# Nanobody substitutions against an Aquificota nucleotidyltransferase substrate-binding protein

The target was a nucleotidyltransferase substrate-binding protein from Aquificota, possibly a single domain of it. The binder was a 113-residue nanobody.

Target sequence: MEKFARSFERFKKAYRKFEEVVNNPFLPDIFKDEFLIEITTKRFEYTYEALWKTIKEFLRLRGLECNSPKSCFKEAFKEGLITTEYEEVIFDMIVLRNNLVHVYDEEMAKEIYSKIEQDKFLKAFKTIINKIEEIIQNGV

Starting nanobody: DVQLQASGGGSVQAGGSLRLSCVASQNISSFHYVGWYRQVPGSQRERVALIKNGNPYYAGSVEGRFTISRDNAKNSIYLQMNNLKPEDSAVYYCRAFRSSSYWGQGTQVTVSS

Predicted complex (target, then binder):
Amino acid sequence: MEKFARSFERFKKAYRKFEEVVNNPFLPDIFKDEFLIEITTKRFEYTYEALWKTIKEFLRLRGLECNSPKSCFKEAFKEGLITTEYEEVIFDMIVLRNNLVHVYDEEMAKEIYSKIEQDKFLKAFKTIINKIEEIIQNGV
Amino acid sequence: DVQLQASGGGSVQAGGSLRLSCVASQNISSFHYVGWYRQVPGSQRERVALIKNGNPYYAGSVEGRFTISRDNAKNSIYLQMNNLKPEDSAVYYCRAFRSSSYWGQGTQVTVSS
Repeated sequence: MEKFARSFERFKKAYRKFEEVVNNPFLPDIFKDEFLIEITTKRFEYTYEALWKTIKEFLRLRGLECNSPKSCFKEAFKEGLITTEYEEVIFDMIVLRNNLVHVYDEEMAKEIYSKIEQDKFLKAFKTIINKIEEIIQNGV
Repeated sequence: DVQLQASGGGSVQAGGSLRLSCVASQNISSFHYVGWYRQVPGSQRERVALIKNGNPYYAGSVEGRFTISRDNAKNSIYLQMNNLKPEDSAVYYCRAFRSSSYWGQGTQVTVSS
């Protein structure tokens, strides 16, 4: 209970910080390109990590176990926490996150940055947050 | 590298109109951020209009008079400027941003009273 609640608050906070850098159209006027790339990719990373860990704690309350992002997302799909329309977006997140961990190439970082700024990732995160909040309200 | 070629500037009387064009050397459909900036000698470059993720944003001084648009099929960014004022006189620069900024060379707009 407390573990899940704390994890979910961290996920919502990470999402808001990520949304802030993606949705603010004026940041390229304020920050140098490398700073904008670093802050955006780091906030994506944090939000992704918080997401699957929140799913893990949610599933644990349902008597289900998962110990990796891929397995947690698989169980989340089975449990209807994430609808199948987001299957491609979740797969894309996994690929992009893995590339961030294994590569320090500036060109790769630029490529990842240009992809994670697309609205589809924000929409996926927000949809999952809304679904979890709906379940909490209704299943209390 | 992406090269941007700005054009369409000129001299007009107050109340007139101009349409600026910016042609990219390659496909810009992946650029979620495009914009127009302007600079008067001795001043900092200021944002005039931009499109991010399909949503336009305007400086308050030009809102209602200027319209930014893009045509990805023509690799082009446009600025329609109506009801021009002497205060709009500047060099206008187009910008495209994906992970690096690319700037056009500028086009002069001069508005006489």

The site spanned two helix-and-loop stretches of the target, Val21 to Ile37 and Lys110 to Leu122, and the nanobody met it with all three CDRs and part of its framework. Numbering is sequential along each chain and follows no antibody scheme.

All structures and effects of substitutions described here were computed, and none was measured. Each trial altered the nanobody's parent sequence, meaning the best design up to that point, and was compared with it.

## Tyr33Phe/Leu50Ile/Tyr57Phe/Ser99Thr

These four conservative substitutions decreased predicted affinity. In the parent sequence, Tyr33 (CDR1) rested on target Pro28, Leu50 and Tyr57 (CDR2) on target Phe26 and Pro25 respectively, and Ser99 (CDR3) on target Lys110. The variant lost two hydroxyls and gained two β-branched side chains. It could not be placed reliably on the target, so the cause remained unclear.

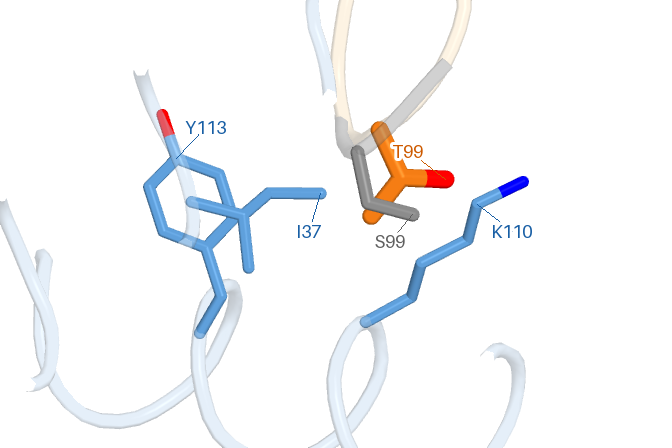
Ser99Thr beside target Ile37, Lys110 and Tyr113, with the old side chain gray, the new one orange and target residues blue. These views use one predicted model apiece and draw its polar contacts as dashes; the discussion ignores those that don't recur across predictions.

## His32Phe/Arg98Gly/Ser99Glu/Ser100Thr

Predicted affinity fell sharply with this set. His32 (CDR1) had lain against target Gln118, Arg98 against target Ser114 and Ser99 against target Lys110, while Ser100 made only marginal contact. No dependable binding mode emerged. Glutamate may have crowded position 99, or glycine at 98 may have loosened CDR3, but neither was tested alone.

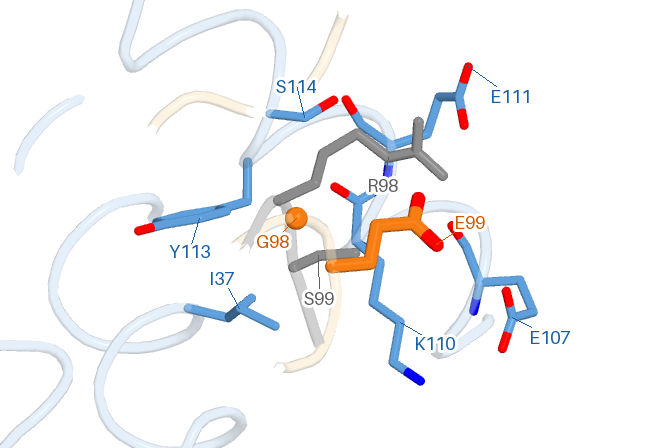
Ser99Glu and Arg98Gly, overlaid on the parent's pose, near target Lys110, Tyr113 and Ser114.

## Ser99Gly

With Ser99Gly alone, predicted affinity rose. Glycine only grazed target Asp33, Ile37, Lys110 and Tyr113, and the neighboring Ser100 took over the packing against target Lys110. Having no side chain and greater backbone freedom, glycine probably let CDR3 settle more comfortably there. The variant became the parent sequence.

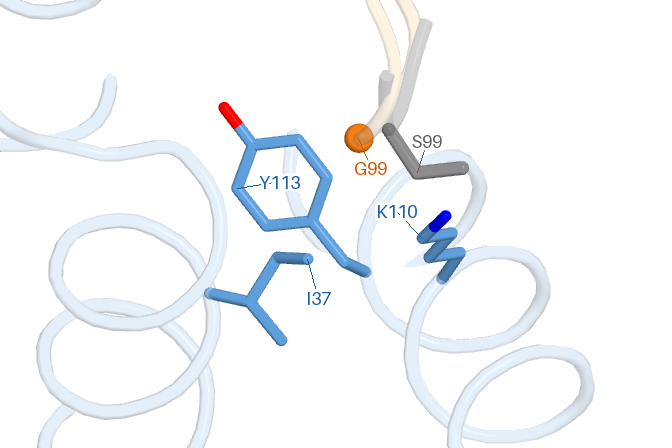
Ser99Gly among target Ile37, Lys110 and Tyr113.

## His32Arg/Tyr33Val

This CDR1 pair lowered predicted affinity. Where histidine had packed on target Gln118, Arg32 also reached target Glu117, hydrogen bonded to its backbone and formed a salt bridge with target Asp119. Val33 lost the tyrosine's contact with target Pro28 and found no stable replacement. The added polar contacts were thus no guarantee of improvement, though the cost could not be assigned to either substitution.

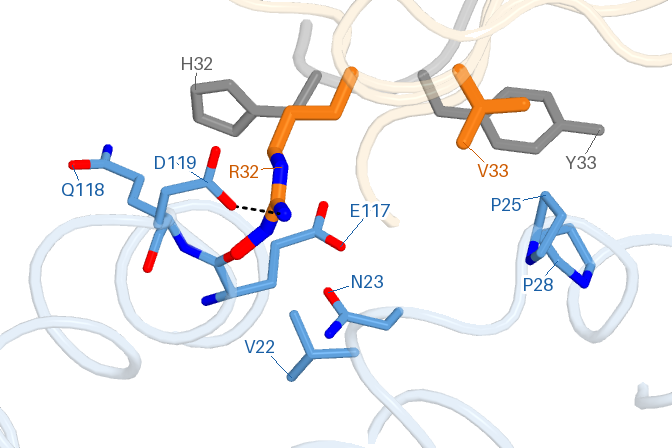
His32Arg and Tyr33Val with target Pro25, Pro28, Glu117, Gln118 and Asp119.

## Asn53Arg/Tyr57Asn

Predicted affinity decreased when these CDR2 substitutions were combined. Asn53 had hydrogen bonded to target Asp119 and the Glu117 backbone. Arginine kept the backbone bond, formed a salt bridge with Asp119 and added bonds to target Asn23 and the Val22 backbone. However, Asn57 lost the tyrosine's packing on target Pro25, and the nanobody's Leu50 came away from target Phe26. Poorer cover of this nonpolar patch was a plausible cause.

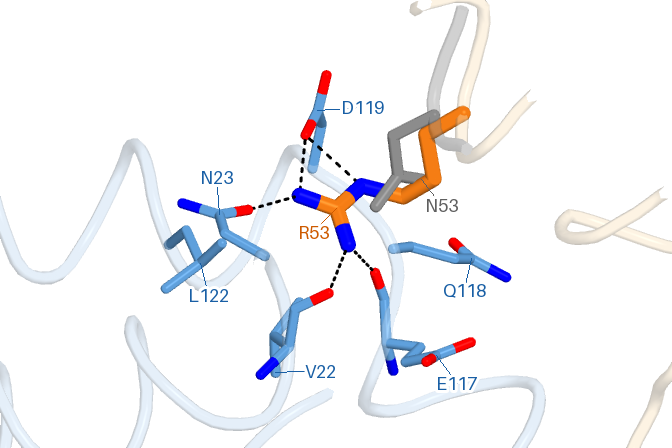
Asn53Arg near target Val22, Asn23, Glu117 and Asp119.

## Arg95Gly

On its own, Arg95Gly caused a large fall in predicted affinity. This CDR3 arginine had formed a salt bridge with target Asp29, packed on target Pro28 and hydrogen bonded to that proline's backbone. Glycine could do none of these things, and the complex was no longer confidently modelled. The arginine appeared to be an anchor, and may also have supported the loop's shape.

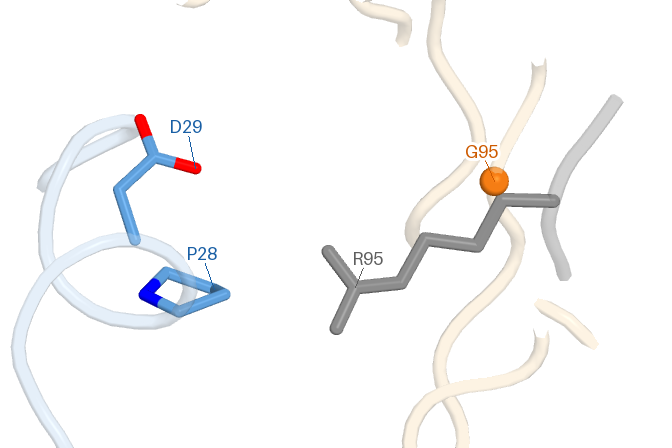
Arg95Gly beside target Pro28 and Asp29.

## Phe97Tyr/Ser100Thr

These CDR3 substitutions increased predicted affinity. Tyr97 kept the phenylalanine's packing on target Pro28, Leu36 and Tyr113 and added a hydrogen bond to target Asp33, as suits a hydroxyl-bearing ring in a nonpolar site with an acidic edge. Thr100, like serine, packed on and hydrogen bonded to target Lys110. The tyrosine seemed the likelier contributor, although it was not isolated. Both were carried forward.

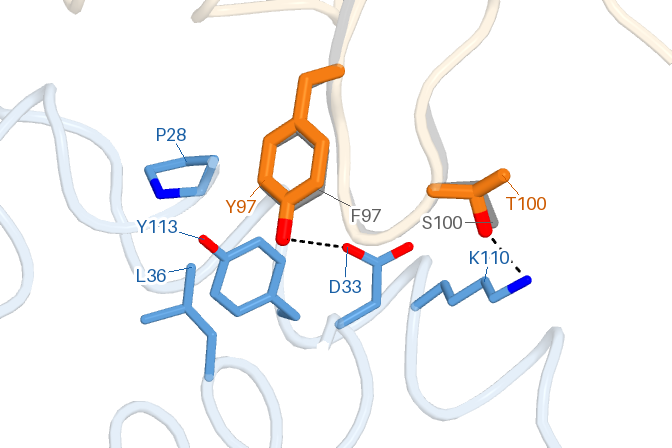
Phe97Tyr and Ser100Thr with target Pro28, Asp33, Leu36, Lys110 and Tyr113.

## Leu50Val/Asn53Arg

Predicted affinity fell steeply for this pair. Leu50 had covered target Pro25 and Phe26, whereas the shorter valine only brushed Pro25. Arg53 again engaged target Asn23 and Asp119, and the nanobody's Tyr33 gained contacts with target Pro25, but Tyr97 lost its bond to target Asp33. As with Asn53Arg/Tyr57Asn, new polar contacts apparently did not make up for lost nonpolar packing.

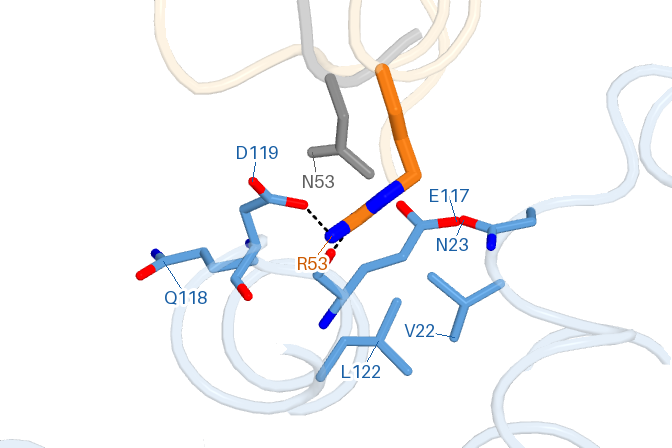
Asn53Arg with target Val22, Asn23, Glu117 and Asp119.

## Gly99Val/Thr100Trp

Enlarging these two CDR3 residues decreased predicted affinity greatly. Gly99 had sat lightly against the target, and Thr100 had hydrogen bonded to target Lys110. The variant had no reliable pose. Branched valine and bulky tryptophan may have been too large for this stretch, consistent with the earlier benefit of removing the side chain at 99.

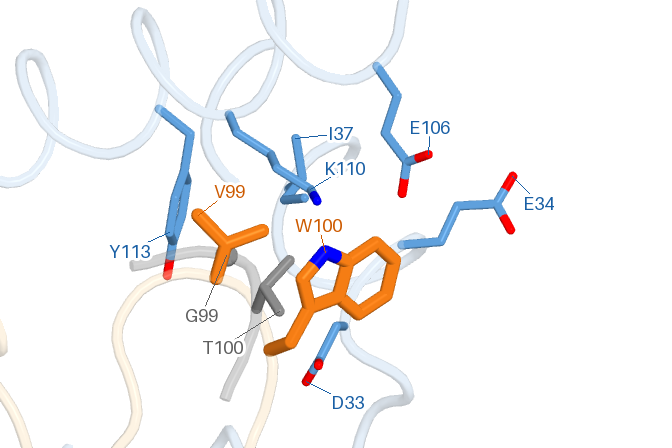
Gly99Val and Thr100Trp near target Asp33, Ile37, Lys110 and Tyr113.

## His32Asn/Tyr33Ile/Asn53Arg/Ser101Ala

Together, these substitutions raised predicted affinity. Asn32 exchanged the histidine's packing on target Gln118 for a hydrogen bond to target Glu117. Ile33 packed on target Pro25 as well as Pro28, a suitable match of aliphatic side chain and proline rings. Arg53 gave up the asparagine's bond to the target Glu117 backbone but contacted target Val22, Asn23 and Asp119, this time with Leu50 and Tyr57 left in place. Ala101, like serine, hardly reached target Asp33. Credit could not be divided, and all four entered the parent sequence.

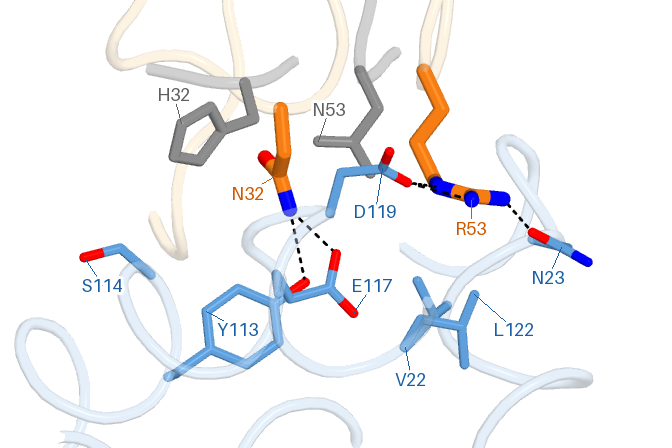
Asn53Arg and His32Asn with target Val22, Asn23, Glu117 and Asp119.

## Arg53Leu/Thr100Ser

Predicted affinity increased with this pair. Leu53 lost the arginine's hydrogen bond to target Asn23 and salt bridge with target Asp119, and instead packed on target Val22, Gln118 and Asp119. The nanobody's Lys52 also gained packing on target Val22, while Ser100 lacked the threonine's bond to target Lys110. Snug nonpolar contact may have been worth more than these polar interactions, which compete with water. Both substitutions were kept.

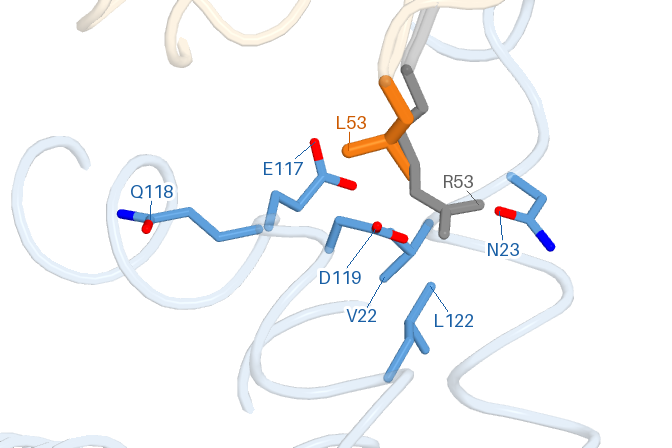
Arg53Leu among target Val22, Asn23, Gln118 and Asp119.

## Ile33Glu/Gly99Ser

A large decrease in predicted affinity followed these substitutions, and the binding mode became uncertain. Ile33 had packed on target Pro25 and Pro28, which offered no positive charge to pair with glutamate. Ser99 replaced the lightly touching glycine and reversed an earlier gain, so both probably contributed.

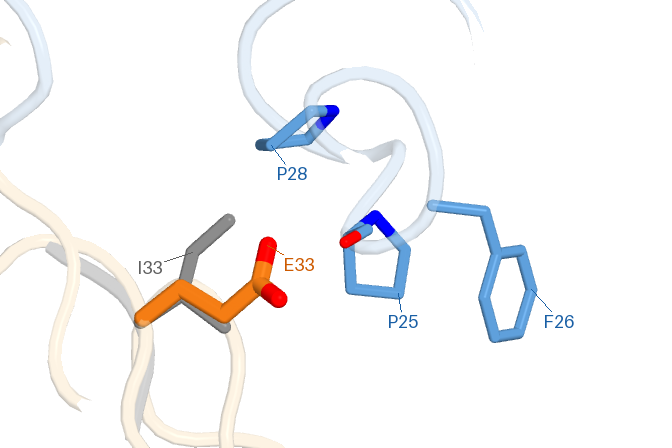
Ile33Glu, overlaid on the parent's pose, beside target Pro25, Phe26 and Pro28.

## Ile33Val

Ile33Val left predicted affinity essentially unchanged. Valine, one carbon smaller, only skimmed target Pro25 and Pro28, while the nanobody's Asn32 gained packing on target Tyr113. Tight contact at position 33 therefore seemed dispensable in this background. The parent sequence kept isoleucine.

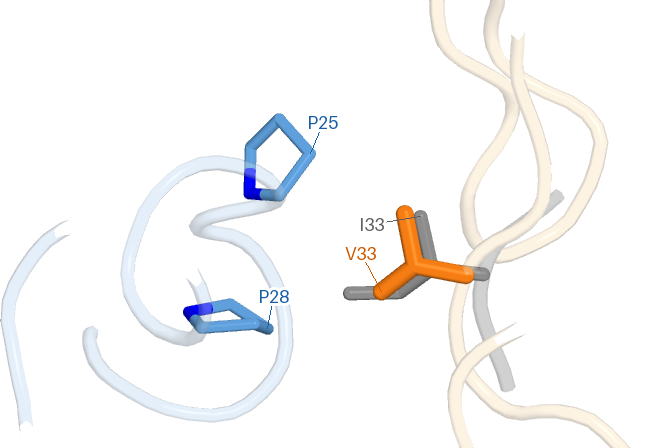
Ile33Val next to target Pro25 and Pro28.

## Ser30Gln/Arg95Asn/Tyr97Ser/Arg98Trp

Predicted affinity fell heavily with these four substitutions, and no credible pose was found. Ser30 (CDR1) and Arg98 had touched the target only lightly. In contrast, Arg95 had supplied a salt bridge to target Asp29, and Tyr97 had engaged target Pro28, Asp33, Leu36 and Tyr113. Losing both that charge and that ring was the likeliest explanation.

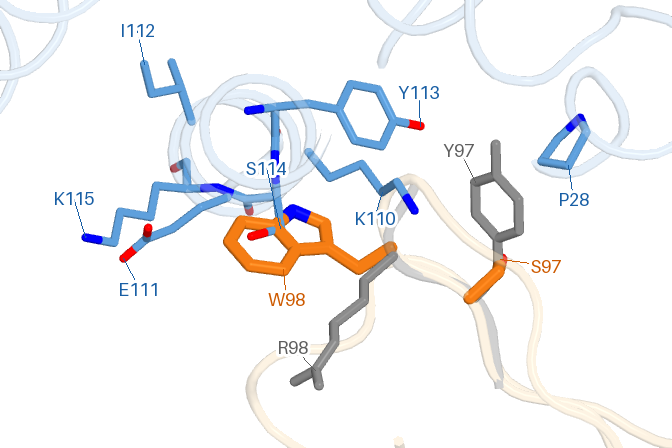
Tyr97Ser and Arg98Trp, overlaid on the parent's pose, near target Pro28, Lys110, Tyr113 and Ser114.

## Leu50Phe/Leu53Met

Although both CDR2 positions stayed hydrophobic, predicted affinity decreased sharply. Leu50 had fitted against target Pro25 and Phe26, and Leu53 against target Val22, Gln118 and Asp119. The variant could not be positioned with confidence. Shape may have mattered as much as hydrophobicity, with phenylalanine too bulky or methionine too flexible.

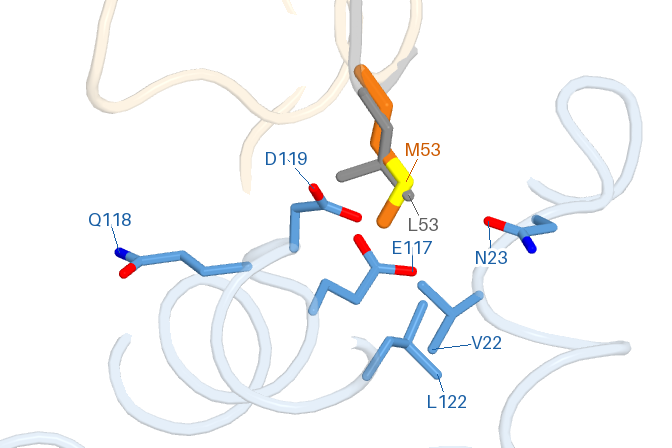
Leu53Met near target Val22, Gln118 and Asp119.

## Final design and the target's preferences

The best design came from the Arg53Leu/Thr100Ser trial. Relative to the start it carried His32Asn/Tyr33Ile/Asn53Leu/Phe97Tyr/Ser99Gly/Ser101Ala. Its predicted affinity was far higher, and its interface was modelled with confidence.

Final nanobody: DVQLQASGGGSVQAGGSLRLSCVASQNISSFNIVGWYRQVPGSQRERVALIKLGNPYYAGSVEGRFTISRDNAKNSIYLQMNNLKPEDSAVYYCRAYRGSAYWGQGTQVTVSS

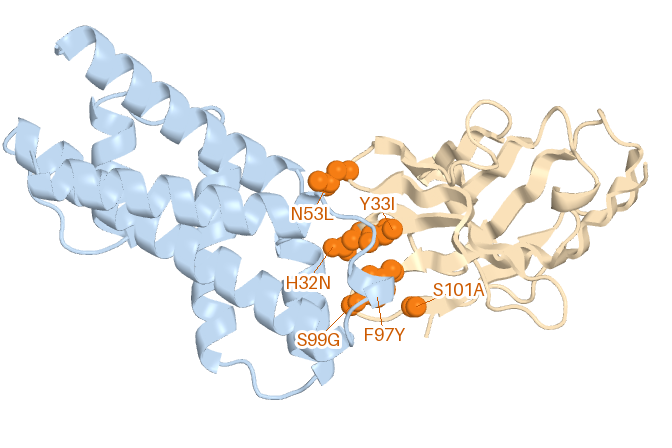
The final complex, with the target pale blue, the nanobody pale orange and side chains differing from the start as orange spheres.

The predictions favored arginine at nanobody position 95, facing target Asp29. Framework Tyr37 and Arg47 also engaged that aspartate, and Lys52 paired with target Glu117, although these three were never varied. Over the target's nonpolar Pro25, Phe26 and Pro28, the preferred residues were Leu50, Tyr57 and isoleucine or valine at 33. The best design also used Tyr97 between target Pro28, Asp33, Leu36 and Tyr113, Leu53 against target Val22, and Asn32 to bond with target Glu117. Position 99 did best as glycine, with serine or threonine following it.

The predictions argued against removing the Arg95 charge and, less directly because the substitutions came in groups, against losing the ring at 57 or 97, reshaping Leu50, placing an acid at 33 or adding bulk at 99 and 100. Extra salt bridges and hydrogen bonds did not raise predicted affinity when they came with poorer packing on the target's proline-rich patch.